# A helical minibinder against a DUF2442 domain-containing protein

The starting design is a 66-residue minibinder that lays two helices and their connecting loop against a DUF2442 domain-containing protein from Betaproteobacteria.

Target sequence: MTHQSRFITEARHLGDYRVWLRFDDGRQGIVDLADELWGEDLEMLRDRDIFSNWQLDPGLATLTWDHGIAFDPEDLYERTVSCH

Starting binder sequence: MTILEEIRMLMDMYRAAIERAKEFKEITGNGRAKRLYERMIARFKRLLARLEEAEREEERRERARQ

Computed backbone of the complex, before any changes:
């Protein structure tokens, strides 16, 4: 498909820093964000209560948190391990 | 749904995503997050441009079939 958008259509928190994702091309799998939560804006997400409050923003079609924190859906797509 | 309709729906989705990313960029007080949104916007604009090209090509194909 020549026009892949990488938009996330469904997400479920699996505990810790793991989230199951489905993308608009039908790919689904698990991303573990534990190693990505460092640096100025992402370190606060290492608090699991803060991490668990993600939302799937319908406009950005990706995981977002309070204070304008988000992940790029293409980055999430590349990091997702397929579940089959 | 036709190929053109699918292309146009995707174009609208990227346009909306660009505008939403601009909104998040303005809300965030974090320089790293601003750079992330700028990167996302740039990528969405490139993908939208590819779709605009695909739309023009598909319009030519449909015209040629009539």
């Amino acid at each position: 498909m020549t026009h892949q958008s990488r938009f996330i259509t469904e997400a479920r928190h699996l505990g810790d820093y793991r989230v199951w994702l489905r993308f608009d091309d039908g790919r689904q799998g698990i991303v573990d964000l534990a190693d990505e939560l460092w640096g100025e804006d992402l370190e606060m997400l290492r608090d699991r209560d803060i991490f668990s409050n993600w939302q799937l923003d319908p406009g950005l079609a990706t995981l977002t948190w309070d204070h304008g924190i988000a992940f790029d859906p293409e980055d999430l797509y590349e990091r997702t391990v397929s579940c089959h | 749904m036709t190929i053109l309709e699918e292309i146009r729906m995707l174009m609208d989705m990227y346009r909306a995503a660009i505008e939403r990313a601009k909104e998040f960029k303005e809300i965030t007080g974090n320089g790293r997050a601003k750079r992330l949104y700028e990167r996302m916007i740039a990528r969405f604009k490139r993908l939208l441009a590819r779709l605009e090209e695909a739309e023009r090509e598909e319009e030519r194909r449909e015209r040629a079939r009539q």

From helix 1, binder L10, M13 and Y14 meet the target's N-terminal stretch at H3, S5 and F7, while binder R20 and F24 lie against target D57 and L60. Around the loop, binder N30 and R32 face target D41. Along helix 2, binder Y37 hydrogen-bonds to the backbone of target G68, and binder R39 and R43 reach an acidic patch formed by target D72, E74 and D75.

Every structure and outcome here is computed rather than measured. Each mutant is made from, and compared with, the running best, initially the starting design.

## The face of helix 2

The L36Y mutant is predicted to be a weaker binder than the starting design. Binder L36 only grazes target A70 and D72, and with tyrosine the complex has no reliable pose. The larger, rigid ring may not fit there. The change is dropped.

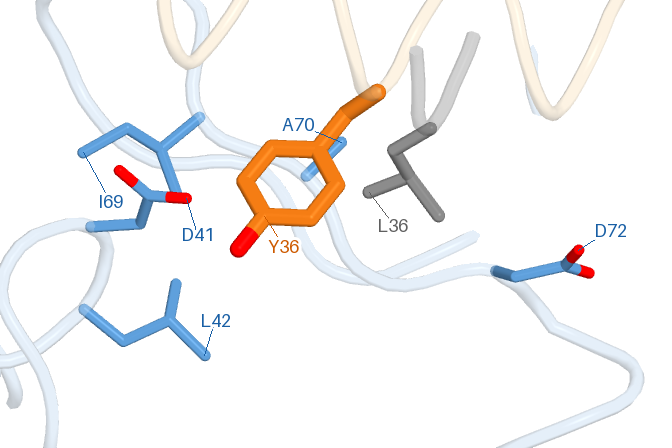
L36Y, with the old side chain in gray, the new one in orange, and target D41, L42, I69, A70 and D72 in blue. Throughout, dashed lines are the polar contacts of just the one model drawn; the text counts only contacts that most of the models share.

If the binder undergoes L47D, its complex with the target is expected to form far more readily. Binder L47 only brushes target Q4, and the aspartate has no consistent partner, so local contacts do not explain the gain. Elsewhere, binder R20, R32 and M40 gain packing against target D57, W38 and L60, respectively, which may reflect better seating overall. This mutant becomes the running best.

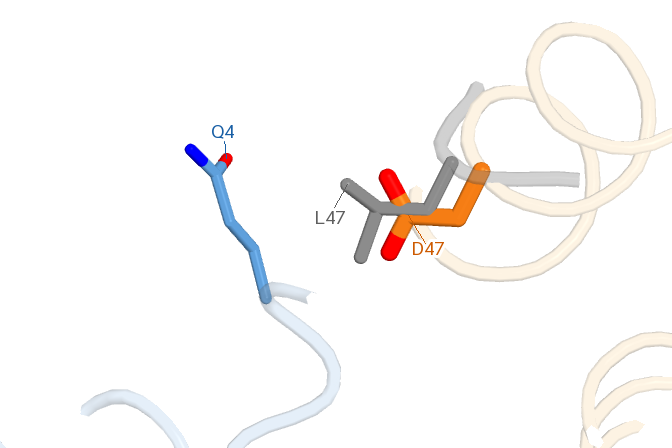
L47D beside target Q4.

The predicted effect of Y37K on binding is strongly detrimental. Binder Y37 hydrogen-bonds to the backbone of target G68 and A70 and rests against the latter, whereas the lysine mutant cannot be placed with confidence. A flexible, charged chain probably cannot replace a ring that both packs and holds a hydroxyl in position. Tyrosine stays.

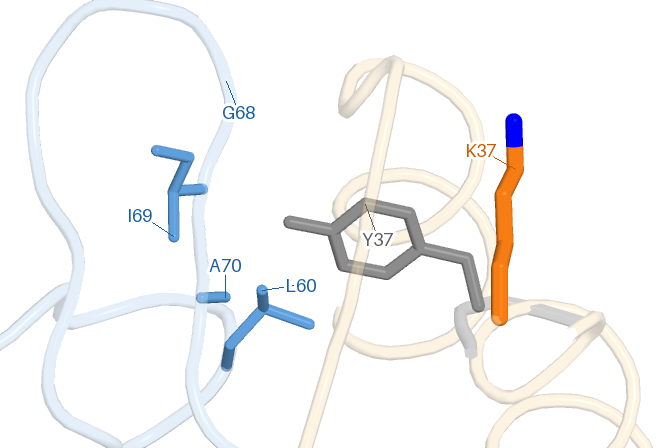
Y37K near target L60, G68, I69 and A70.

## The middle of helix 1 and the loop region

The A21R mutant is modelled as a much weaker binder than the running best. Binder A21, on helix 1, lightly touches target L60, and arginine leaves no dependable pose. A long, charged side chain likely suits this spot beside a leucine poorly, and it is not kept.

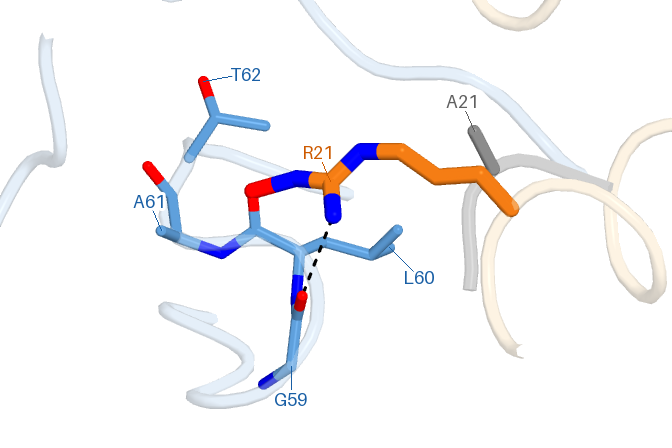
A21R near target G59, L60, A61 and T62.

With A17L and R32K together, the complex is predicted to form far less readily. Binder A17 skims target F7, G59 and L60. Binder R32, early in helix 2, lies against target W38, hydrogen-bonds to its backbone and forms a salt bridge with target D41. The mutant's placement is uncertain, and either crowding by leucine or loss of arginine's broad hydrogen-bonding group could be responsible. Both changes are dropped.

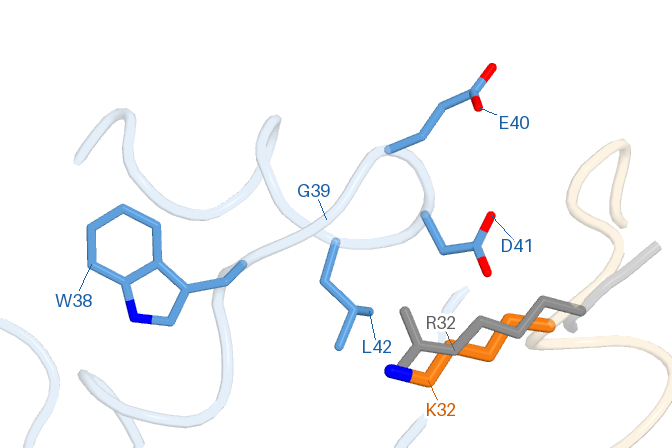
R32K near target W38, G39, E40, D41 and L42.

The computed effect of A21V with N30K on binding is detrimental. Valine packs more fully against target L60 than alanine does. In the loop, lysine still touches target E40 but loses the asparagine's hydrogen bond to it and its contact with target D41. Binder R32 also trades its salt bridge with target D41 for one with target E36. Either change could be shifting the binder, and neither is carried forward.

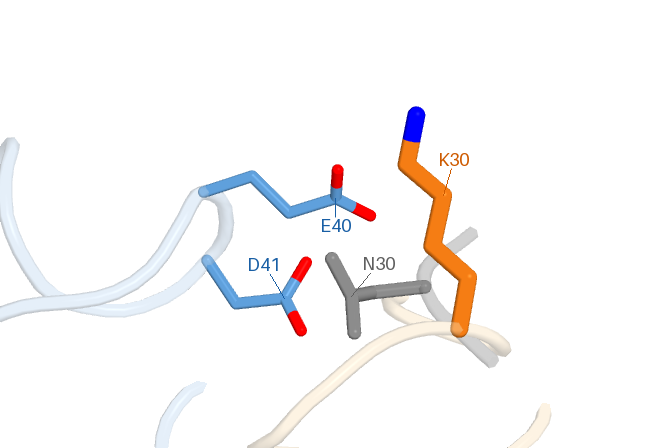
N30K beside target E40 and D41.

Built from the running best, the R20Y mutant is predicted to bind much more weakly. Binder R20 packs along target D57, G59 and L60 and pairs its charge with that aspartate. Tyrosine yields no trustworthy pose, plausibly because it cannot supply the salt bridge. Arginine stays.

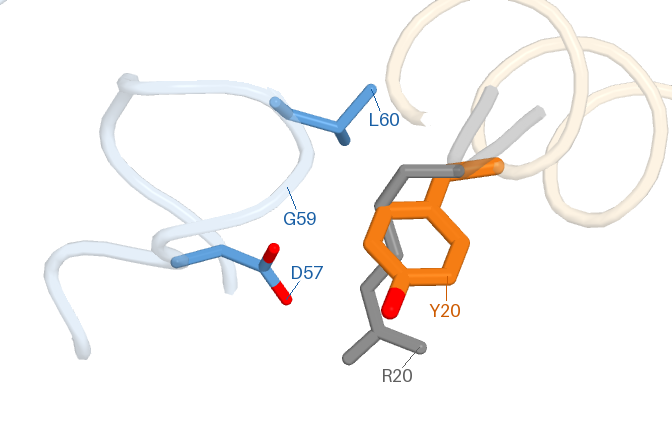
R20Y near target D57, G59 and L60.

If the binder takes L10S and R20L, the complex is expected to form far less readily. The changes remove the leucine resting on target H3 and the arginine paired with target D57, and no clear pose emerges. This fits a need for positive charge at binder position 20, although the serine may contribute too. Neither change is kept.

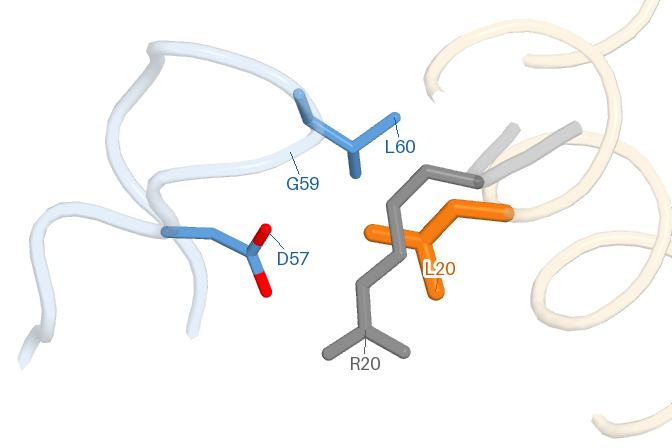
R20L near target D57, G59 and L60.

## Around the target's N-terminal stretch, D41 and L60

The predicted effect of L10Y on binding is favorable. Where binder L10 packs only against target H3, tyrosine extends from helix 1 across target M1, H3 and F7 and hydrogen-bonds to target D24. A broad ring with a polar tip seems to suit this mixed surface, despite losses elsewhere, including the salt bridge from binder R43 to target E74. This mutant is the new running best.

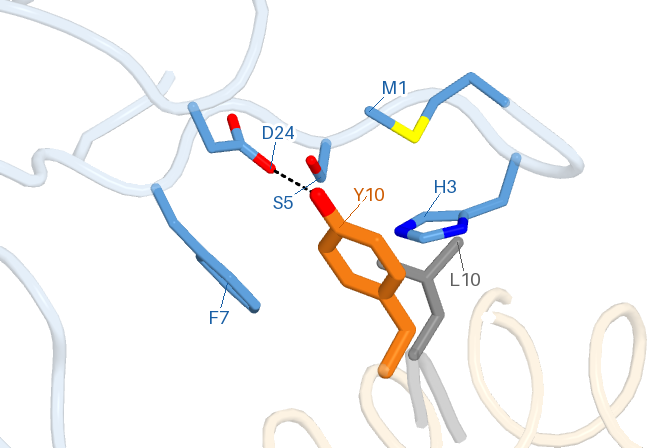
L10Y among target M1, H3, S5, F7 and D24.

The mutant carrying Y14E and A33L is modelled as the stronger binder. Binder Y14 lies against target H3, S5 and F7; glutamate keeps the phenylalanine contact and adds a salt bridge to target R6. On helix 2, binder A33 scarcely reaches target D41, whereas leucine packs against target D41 and I69. Charge pairing, fuller packing or both may account for the gain. Both changes join the running best.

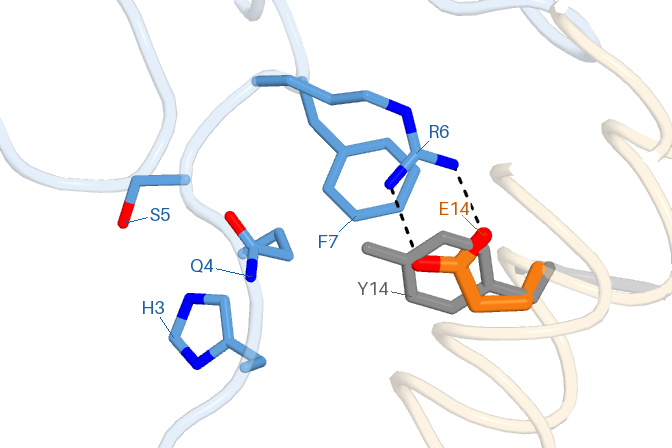
Y14E beside target H3, Q4, S5, R6 and F7.

With N30L and F44D, the complex is predicted to form less readily. Binder N30 touches target D41, but leucine finds no lasting partner. On helix 2, binder F44 leans on target R6, while aspartate merely grazes target S5. The salt bridge from binder E14 to target R6 also disappears. Lost packing at either changed position could matter, and both changes are dropped.

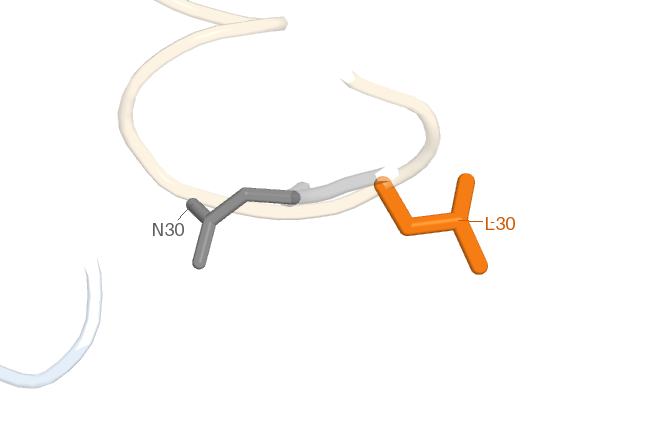
N30L, with the old binder laid onto the new pose and no target residue close enough to be drawn.

The computed effect of E14D with N30S on binding is favorable. The shorter acid gives up target R6 and F7 to hydrogen-bond with target S5. Serine keeps the loop against target D41 and adds a hydrogen bond to it. Meanwhile, binder D47 loses a salt bridge to target R6 and gains a hydrogen bond to the backbone of target Q4. Short polar side chains may allow a closer fit, though their contributions cannot be separated. This mutant becomes the running best.

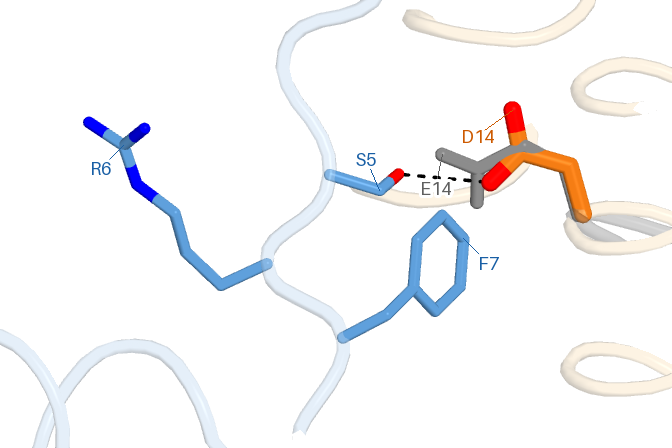
E14D beside target S5, R6 and F7.

The A21G mutant is predicted to bind about as strongly as the running best. Glycine, like alanine, makes only glancing contact with target L60, suggesting that smallness matters more here than the methyl group does. Alanine is retained.

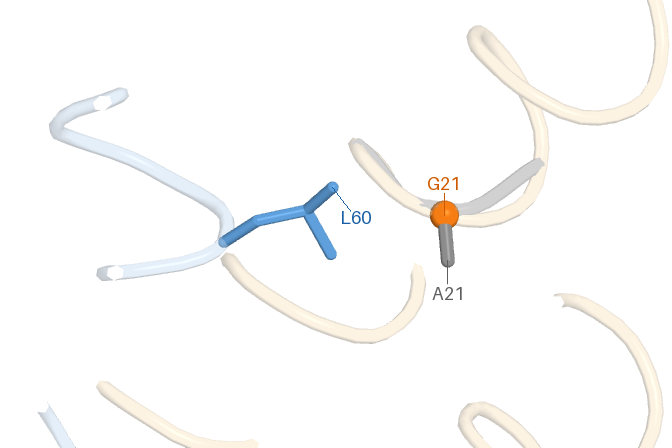
A21G beside target L60.

## Across both helices

If the binder undergoes Y37W and A54S, the complex is expected to form far less readily. Tryptophan packs against target L60 and A70 and keeps the hydrogen bond to the backbone of target G68, but loses the one to target A70. Binder Y10 and D14 also lose their hydrogen bonds. Binder position 54 has no regular target contact in either form, so the bulkier ring is the likelier cause, though it is not tested alone. Neither change is kept.

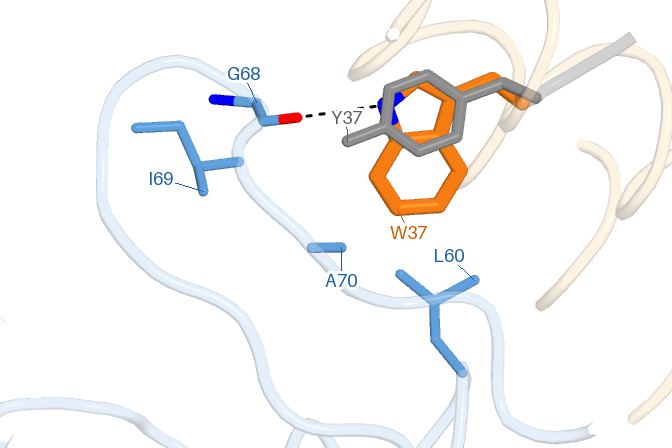
Y37W near target L60, G68, I69 and A70.

The predicted effect of D14W on binding is detrimental. Tryptophan lies against target S5 and F7 but gives up the aspartate's hydrogen bond to that serine, and binder Y10 loses its contacts with target H3 and D24. The large ring may displace the target's N-terminal stretch. Aspartate stays.

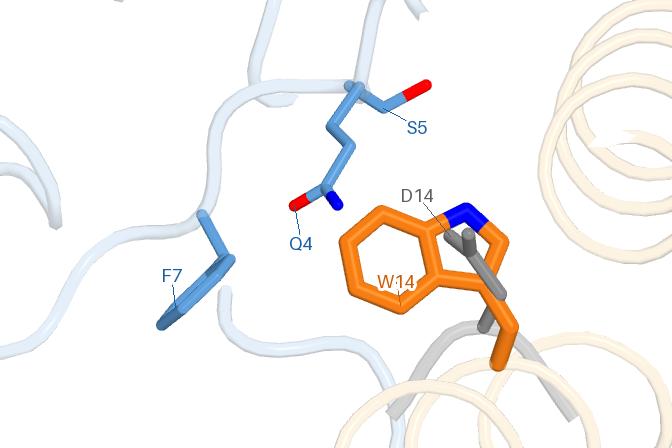
D14W beside target Q4, S5 and F7.

The mutant carrying Y37F and D47E is modelled as the weaker binder. Glutamate reproduces the contacts that binder D47 now makes, packing along target H3, Q4 and S5 and hydrogen-bonding to the latter two. Phenylalanine still rests on target G68 and A70 but cannot hydrogen-bond to their backbone. That points toward the missing hydroxyl, without excluding a cost from the longer acid. Both changes are dropped.

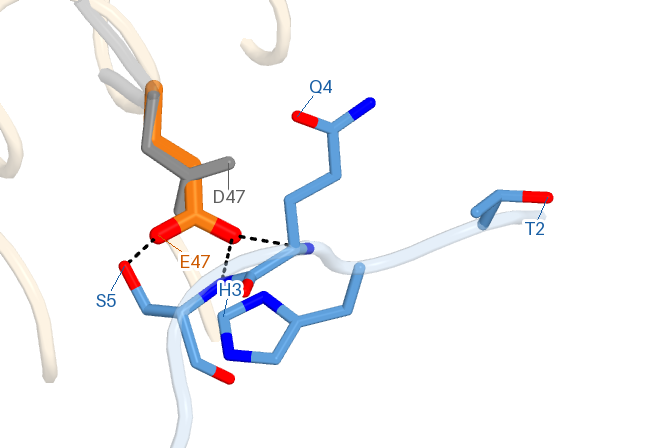
D47E beside target T2, H3, Q4 and S5.

With D12E and R50E, the complex is predicted to form about as readily. Neither acid at binder position 12, on helix 1, consistently reaches the target. On helix 2, binder R50 packs against target Q4 while glutamate only brushes it, so that contact appears to matter little. The running best is unchanged.

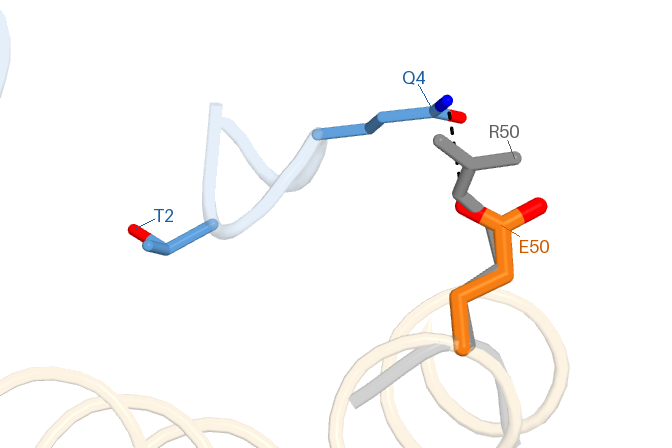
R50E near target T2 and Q4.

The computed effect of Y37A with R43F on binding is strongly detrimental. Alanine removes the ring and hydroxyl that engage target G68 and A70. Phenylalanine replaces an arginine that forms a salt bridge with target D72 and lies against target E74. The mutant has no reliable pose, and either loss could contribute. Neither change is carried forward.

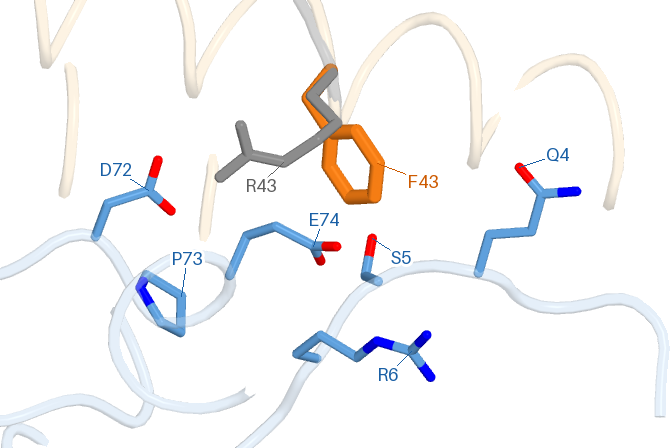
R43F, with the mutant laid onto the earlier design's pose, near target Q4, S5, R6, D72, P73 and E74.

## The whole interface

The best design overall is the mutant made with E14D and N30S. Relative to the start, it carries L10Y, Y14D, N30S, A33L and L47D, and it is predicted to bind far more strongly, with a confidently modelled interface.

Final binder sequence: MTILEEIRMYMDMDRAAIERAKEFKEITGSGRLKRLYERMIARFKRDLARLEEAEREEERRERARQ

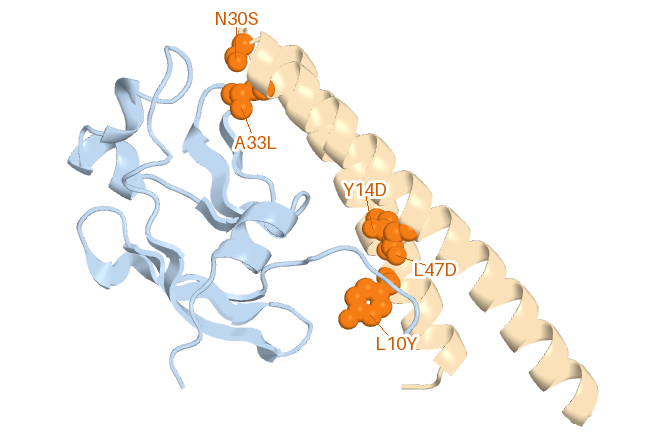
The whole final complex, with the target in pale blue, the binder in pale orange and the side chains that differ from the start as orange spheres.

The predictions favor a binder anchored by tyrosine at position 37, whose ring and hydroxyl engage target G68 and A70, and by arginine at 20, paired with target D57. Toward the target's N-terminal stretch, they favor tyrosine at binder position 10 and aspartate at 47, each supported by a single change.

Other preferences rest largely on paired changes and are less certain. These are a short acid at binder position 14, serine at 30 to hydrogen-bond with target D41, leucine at 33 against target I69, and arginines at 32 and 43 facing target D41 and D72.

The predictions also favor keeping binder position 21 small, and possibly 17 as well. They disfavor tyrosine at 36, tryptophan at 14, and every replacement tried for binder R20 or Y37. On this loop-rich surface, added bulk seems useful only where there is room for it and the main polar contacts survive.